# A nanobody against a helical face of a DUF1844 protein

A tyrosine lies amid the helical surface considered here, with a methionine and a glutamate close by. The target is a DUF1844 domain-containing protein from Actinomycetota, and the binder is a nanobody. All structures are computed, and each verdict reflects a predicted interface score, not a measured affinity.

Target sequence: MTTADSHPFSTGPEPDDSQLEESMEALAEARRRLAEVPAEVVVVNHAMGLYELAAIHLTASPPDLAAAALSIDALACLVDGLGDRLGPDAAVLGDALSNIRLAFVQIKG

Starting nanobody: QLQLVESGGGLVQAGGSMRLSCAASRNIGIYIMGWHRQAPGKQRELVAKIMFSETDYADSVKGRFTISRDNTKNTVYLQMNSLKVEDTAVYYCAASLPRSSEPYWGQGTQVTVSS

Modelled complex:
Amino acid sequence: MTTADSHPFSTGPEPDDSQLEESMEALAEARRRLAEVPAEVVVVNHAMGLYELAAIHLTASPPDLAAAALSIDALACLVDGLGDRLGPDAAVLGDALSNIRLAFVQIKG
Amino acid sequence: QLQLVESGGGLVQAGGSMRLSCAASRNIGIYIMGWHRQAPGKQRELVAKIMFSETDYADSVKGRFTISRDNTKNTVYLQMNSLKVEDTAVYYCAASLPRSSEPYWGQGTQVTVSS
């Protein structure tokens, strides 16, 4: 019987004990790595996700202006509400906000 | 959807300079713009990228190449100085969104540096 790569009675989507342990260890390691990153770095990364969401909706065919506006407003809340608490990348997010607002206006017409 | 067209390539002597242009069909202000190159028999590699006001360069071109853009013309540039034979490649313009894995690519422009 091979060791960790199969469980002879596993059928369908249920993992065996070895697979579950690997998943739990991976989750625990991911949590430790996230806790080691400065919180403002993680928050900036999420804010860039909102920027990307806005850009996706603005470049869709046809553009979804309501979804883009929501995403832009969420980004603006973070930039305006957090300011320098976003750390050294605060200026990058401010630039992102300015650029996506300009793109919104240009697409809206 | 986004169309990118490179221009400005050609033949240049080693030690010379050349400026590449990439014209975009839409506003480029929301994209990370970049230049990549592919020499014969090699994988495509990042040369330079620009996101808003921030730039980043491959070590092999730092101090010699400068990426810039003019959003009013929807154009990104690569100024290449002190060219070396090793810079010979097809240069591609790329546009991507942050955290996206699928860039838009231009058709490429050939740069040949002769000794």

Numbering runs sequentially along each chain, without an antibody scheme. Initially, the binder's Ile30 (CDR1), Phe52 (CDR2) and Pro98 (CDR3) converge on that tyrosine, the target's Tyr51. All substitutions are in the nanobody, and each mutant is compared with the template, the best design so far.

## CDR2 and the neighbouring loops

S53M+P98Y replaces a serine hydrogen-bonded to the target's Asp95 and a proline resting against its Tyr51. The mutant ranks worse and cannot be placed reliably on the target. Losing the hydroxyl or crowding the proline's site could be responsible.

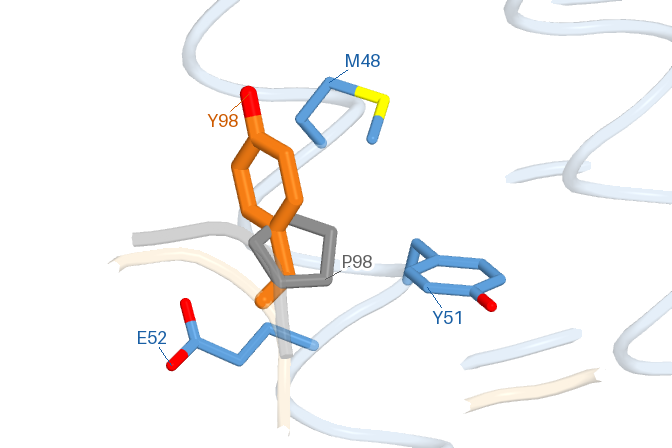
P98Y is shown with the old side chain gray, the new one orange, and the target's Met48, Tyr51 and Glu52 blue. Dashes in these pictures mark polar contacts in a single prediction; the discussion ignores those that don't recur across predictions.

In M51I+E54R+S96G, the outgoing Met51 touches the target's Met48, Glu54 touches its Val92, and Ser96 has no stable partner. This mutant ranks better and becomes the template. Ile51 only grazes target Val92, while Arg54 lies against it and forms a salt bridge with target Asp95. Reversing the charge beside an aspartate plausibly helps, although that substitution is not isolated.

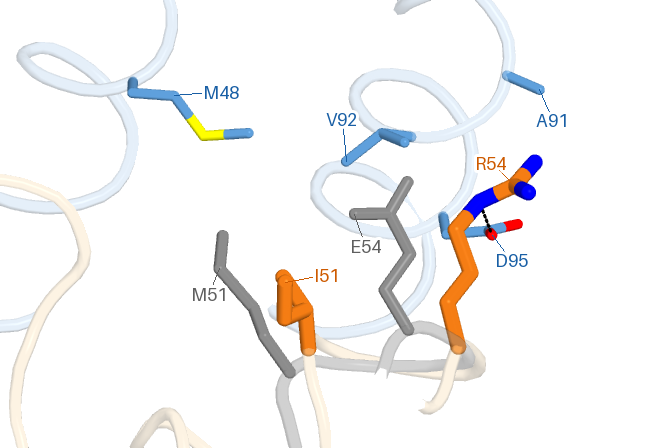
E54R and M51I appear with the target's Met48, Val92 and Asp95.

G29Y+L97R+P98L alters a glycine whose backbone now bonds to target Asn99, a leucine against target Glu52 and Ala55, and the proline against target Met48 and Tyr51. The predicted loss is large, and no dependable pose emerges. Three larger side chains may overfill a close-fitting interface.

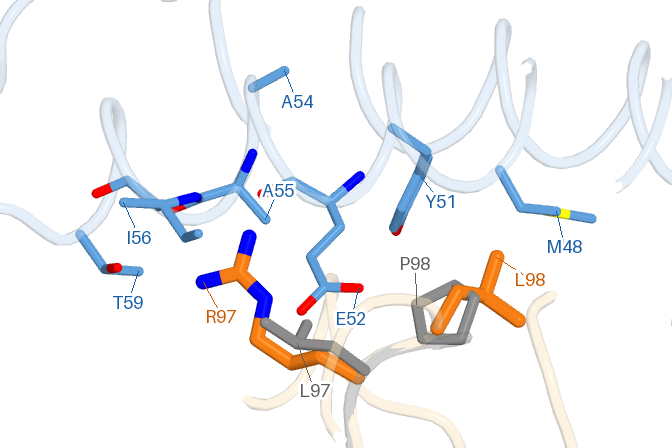
P98L and L97R are overlaid on the template's pose near target Tyr51, Glu52 and Ala55.

## Loop positions away from the contact surface

E102Y+P103A changes two CDR3 residues that lack lasting target contacts. The pair is predicted to be harmless, ranking about level with the template, and is not kept. Neither new residue engages the target, and added contacts from binder Pro98 and Arg99 bring no evident advantage.

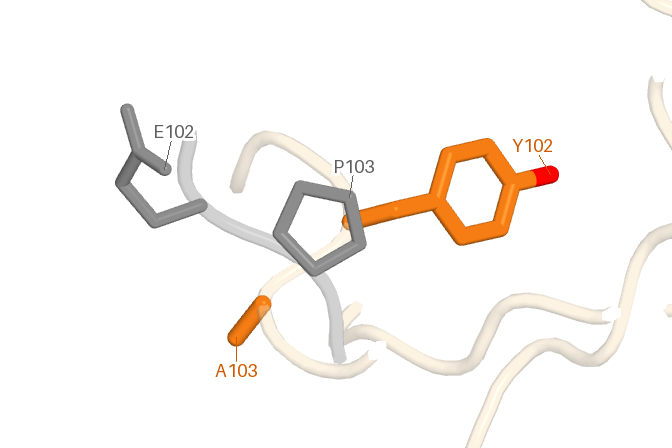
E102Y and P103A are shown with no target residue nearby.

I32P+M33T changes two similarly unengaged residues in CDR1. It scores below the template, and its placement is uncertain. Direct contacts do not explain the loss.

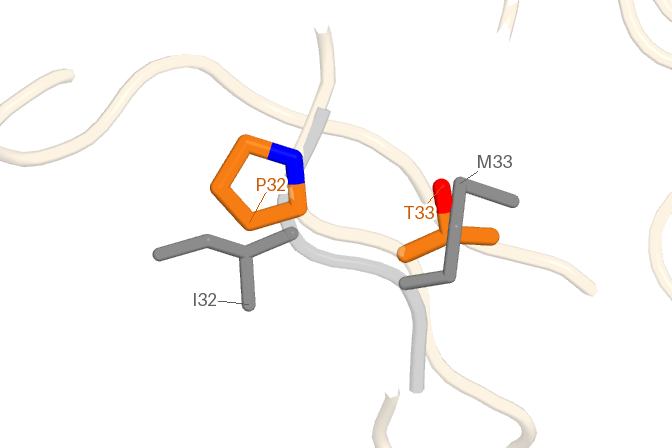
I32P and M33T appear with no target residue in range.

M33T+E102Y recombines two of these substitutions, again at positions without steady partners. The result is a predicted gain, and both are carried forward. Neither engages the target, but binder Ile30 gains contact with target Ala103, and binder Pro98 with target Glu52. The binder's Arg99 trades contact with target Gly49 for a hydrogen bond to the backbone of target Asn45. An indirect adjustment of the loops seems likely.

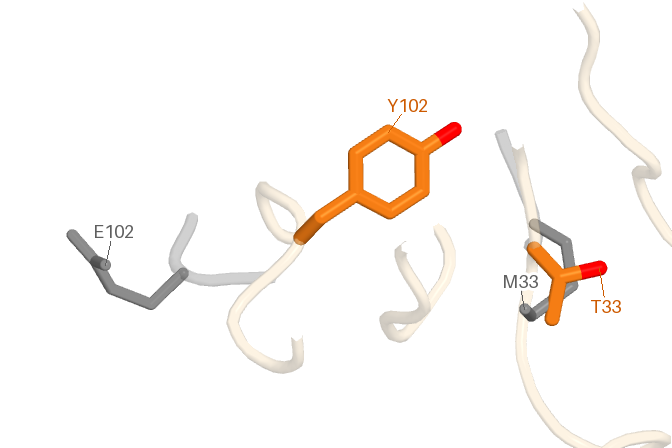
M33T and E102Y are drawn without neighbouring target residues.

## CDR3 at the target's Met48 and Glu52

G96S+P98F restores serine at a noncontacting position and replaces the proline nestled against target Met48, Tyr51 and Glu52. The mutant ranks far worse and has no convincing pose. Proline's compact ring restricts the backbone, and phenylalanine may reproduce neither its fit nor that restraint.

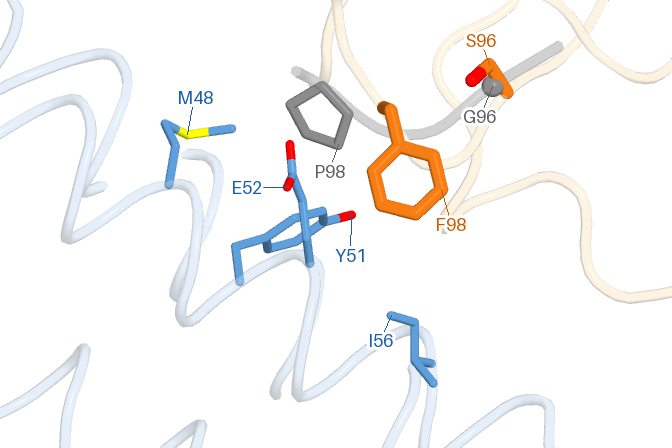
P98F and G96S appear with target Met48, Tyr51 and Glu52.

P98R+R99K+S100D changes the same proline and the next two residues. Arg99 hydrogen-bonds to the target's Asn45, lies along its Met48 and pairs with its Glu52, which binder Ser100 only brushes. The mutant is predicted to bind far more weakly, with no settled placement. Lysine keeps the charge but lacks arginine's array of hydrogen-bond donors, and the aspartate may repel the glutamate.

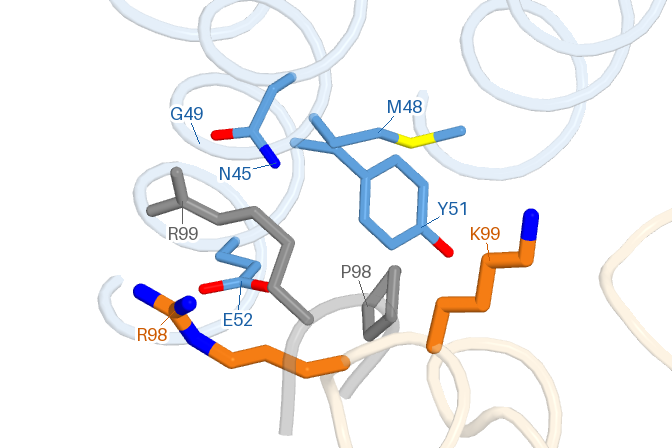
R99K and P98R are overlaid on the template's pose beside target Asn45, Met48 and Glu52.

P98F+Y102E pairs phenylalanine in the proline's site with a reversion at noncontacting position 102. It scores far below the template, though here a pose is available. Phe98 touches target Met48 and Glu52 but misses Tyr51, while binder Arg99 loses its salt bridge and its contact with target Met48. Bulk at position 98 may therefore disturb its neighbour, although Y102E could contribute.

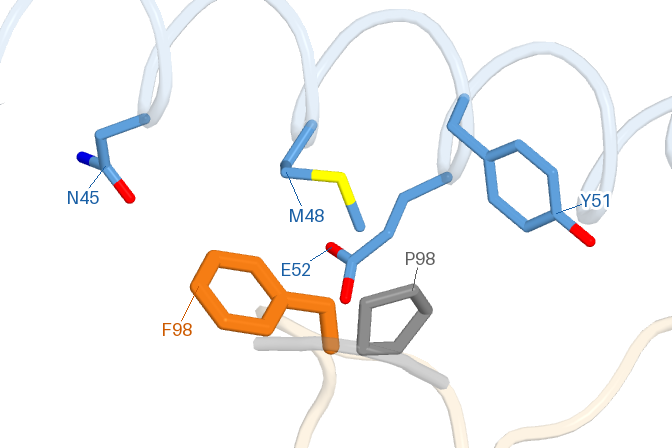
P98F is shown among target Asn45, Met48, Tyr51 and Glu52.

## Contacts across the three loops

T33V+R54G replaces an unengaged threonine and the arginine that meets target Ala91, Val92 and Asp95. The combination is predicted to be harmful. Neither new residue holds a target contact, and a hydrogen bond gained between binder Asn27 and target Gln106 apparently fails to offset the missing arginine.

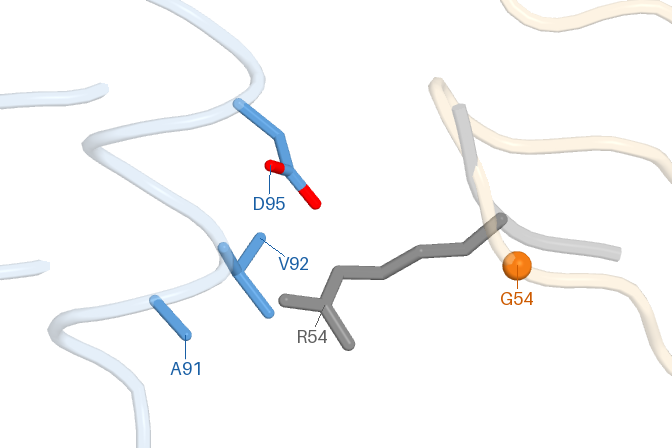
R54G appears beside target Ala91, Val92 and Asp95.

G29L+L97A+R99S enlarges the glycine bonded to target Asn99 and shortens two residues that meet target Glu52. A large predicted loss follows, leaving the pose unresolved. Serine cannot supply arginine's salt bridge, which is one likely cost among several.

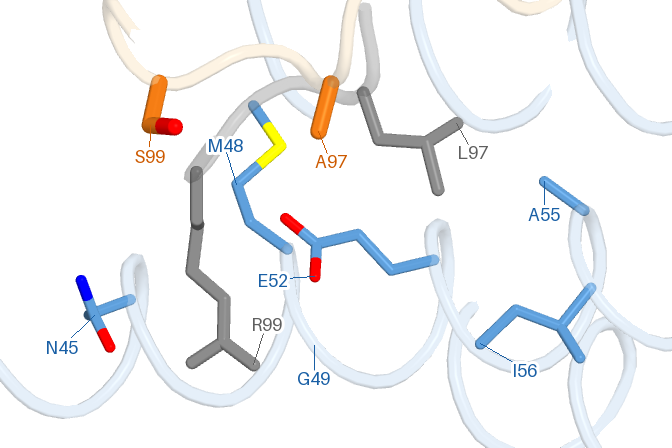
R99S and L97A are overlaid on the template's pose near target Asn45, Glu52 and Ala55.

I30R+F52G exchanges two hydrophobic residues. Ile30 sits against the target's Ala55, Ile100 and Ala103, while Phe52 spans its Met48, Tyr51, Val92, Asp95, Ala96 and Asn99. The mutant ranks far worse, without a reliable pose. Putting charge into a nonpolar patch and deleting a broadly packed ring could each be costly.

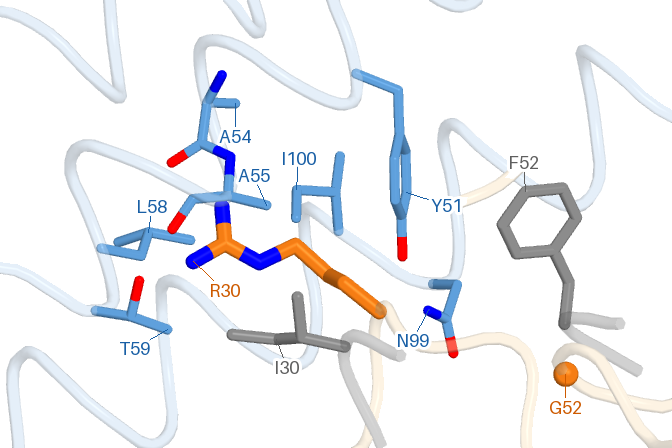
I30R and F52G are overlaid on the template's pose with target Tyr51, Ala55 and Ile100.

I32P+S101G alters two residues with no persistent target partner. It scores above the template and takes its place. Neither new residue engages the target, so any benefit presumably comes through loop shape. Pro32 and Thr33 rank worse together in the earlier mutant, which suggests that their effect depends on the surrounding sequence or that Gly101 outweighs a cost.

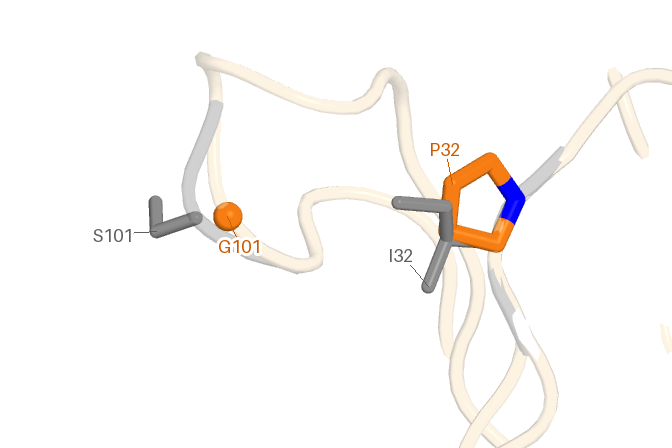
I32P and S101G are shown with no target residue close by.

I30V+R54H+R99K trims the isoleucine on the nonpolar patch and replaces two arginines, one now touching just target Val92, the other bridging target Asn45 and Glu52. Predicted binding is far weaker, and no trustworthy pose results. Even conservative substitutions may sacrifice necessary reach or hydrogen bonds, though their effects cannot be separated.

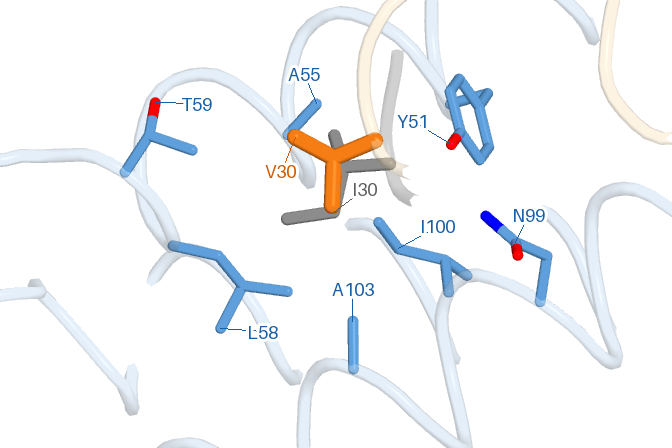
I30V appears with target Tyr51, Ala55, Ile100 and Ala103.

R26T+I30F replaces an arginine that touches target Thr59 and bonds to its backbone, and enlarges the same isoleucine. The mutant scores far below the template and lacks a credible placement. Phenylalanine may fit the patch poorly, or the arginine's contacts may be missed.

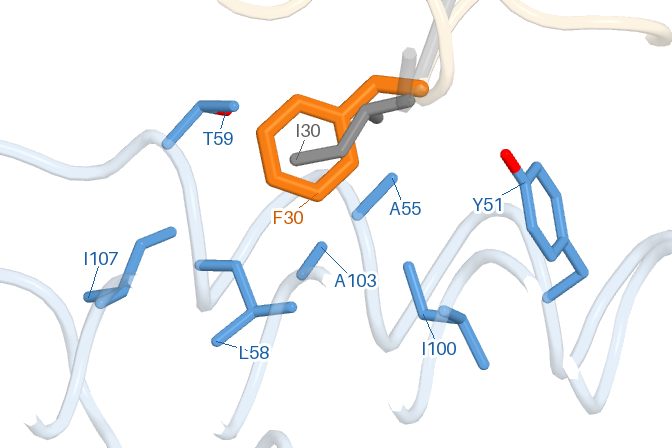
I30F is shown among target Ala55, Leu58, Ile100 and Ala103.

## The CDR3 tip and the CDR2 edge

T33V+G96S+R99G changes two noncontacting residues and removes the side chain linking target Asn45 and Glu52. It is predicted to be very harmful, with no clear pose. Loss of that polar network is the simplest interpretation.

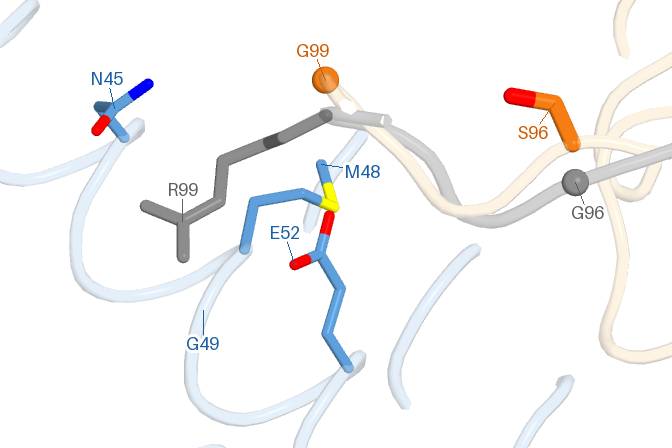
R99G and G96S are overlaid on the template's pose near target Asn45, Met48 and Glu52.

R54G+P98F+G101S replaces the arginine on target Val92, the proline on target Tyr51 and an unengaged glycine. The predicted loss is large and the placement doubtful. This agrees with the other mutants at position 98, without proving that position responsible.

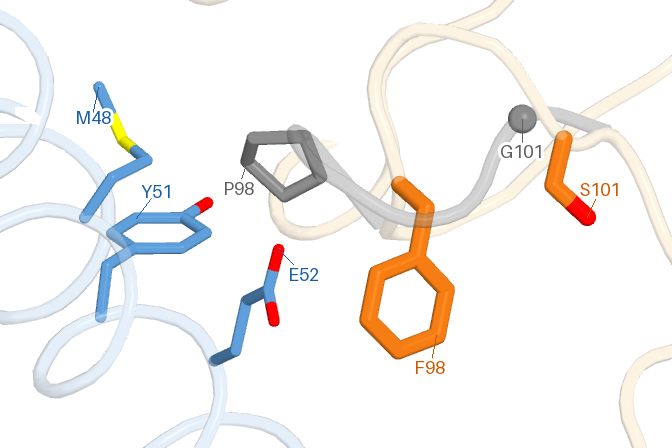
P98F and G101S are overlaid on the template's pose beside target Met48, Tyr51 and Glu52.

R54Y+R99E puts tyrosine in place of the arginine on target Val92 and reverses the charge paired with target Glu52. The mutant ranks far worse and yields no dependable model of the complex. Repulsion between the two glutamates is a plausible contributor.

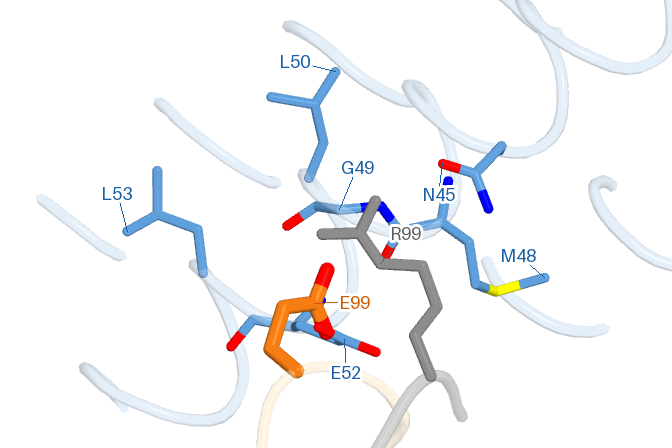
R99E is overlaid on the template's pose with target Asn45, Met48 and Glu52.

## The interface as a whole

The best design carries I32P+M33T+M51I+E54R+S96G+S101G+E102Y. It ranks far better than the starting nanobody, and its interface is predicted with confidence.

Final sequence: QLQLVESGGGLVQAGGSMRLSCAASRNIGIYPTGWHRQAPGKQRELVAKIIFSRTDYADSVKGRFTISRDNTKNTVYLQMNSLKVEDTAVYYCAAGLPRSGYPYWGQGTQVTVSS

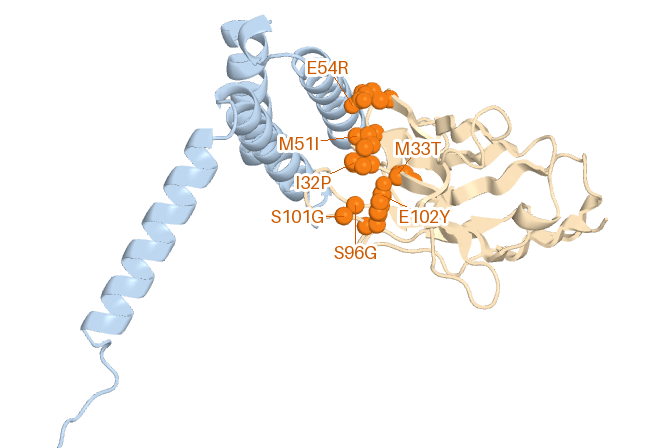
The final complex shows the target pale blue, the binder pale orange, and side chains that differ from the start as orange spheres.

The predictions favor a binder that surrounds the target's Tyr51 with closely fitted nonpolar residues. These are an isoleucine at position 30, whose backbone hydrogen-bonds to the tyrosine, a broadly packed aromatic ring at 52, and a compact proline at 98. Beside them, arginine is favored at 99 to engage target Asn45 and Glu52. Arginine also suits position 54, although its salt bridge with target Asp95 is absent from the final model, where binder Ser53 bonds to that aspartate.

The predictions disfavor resizing or charging position 30, enlarging 29 or 98, stripping the ring from 52, and replacing Leu97 or Arg99, the latter even with lysine. All of these preferences are inferred from combined substitutions. The predicted gains come with this core intact and with changes at the CDR2 edge or at loop positions outside the contact surface.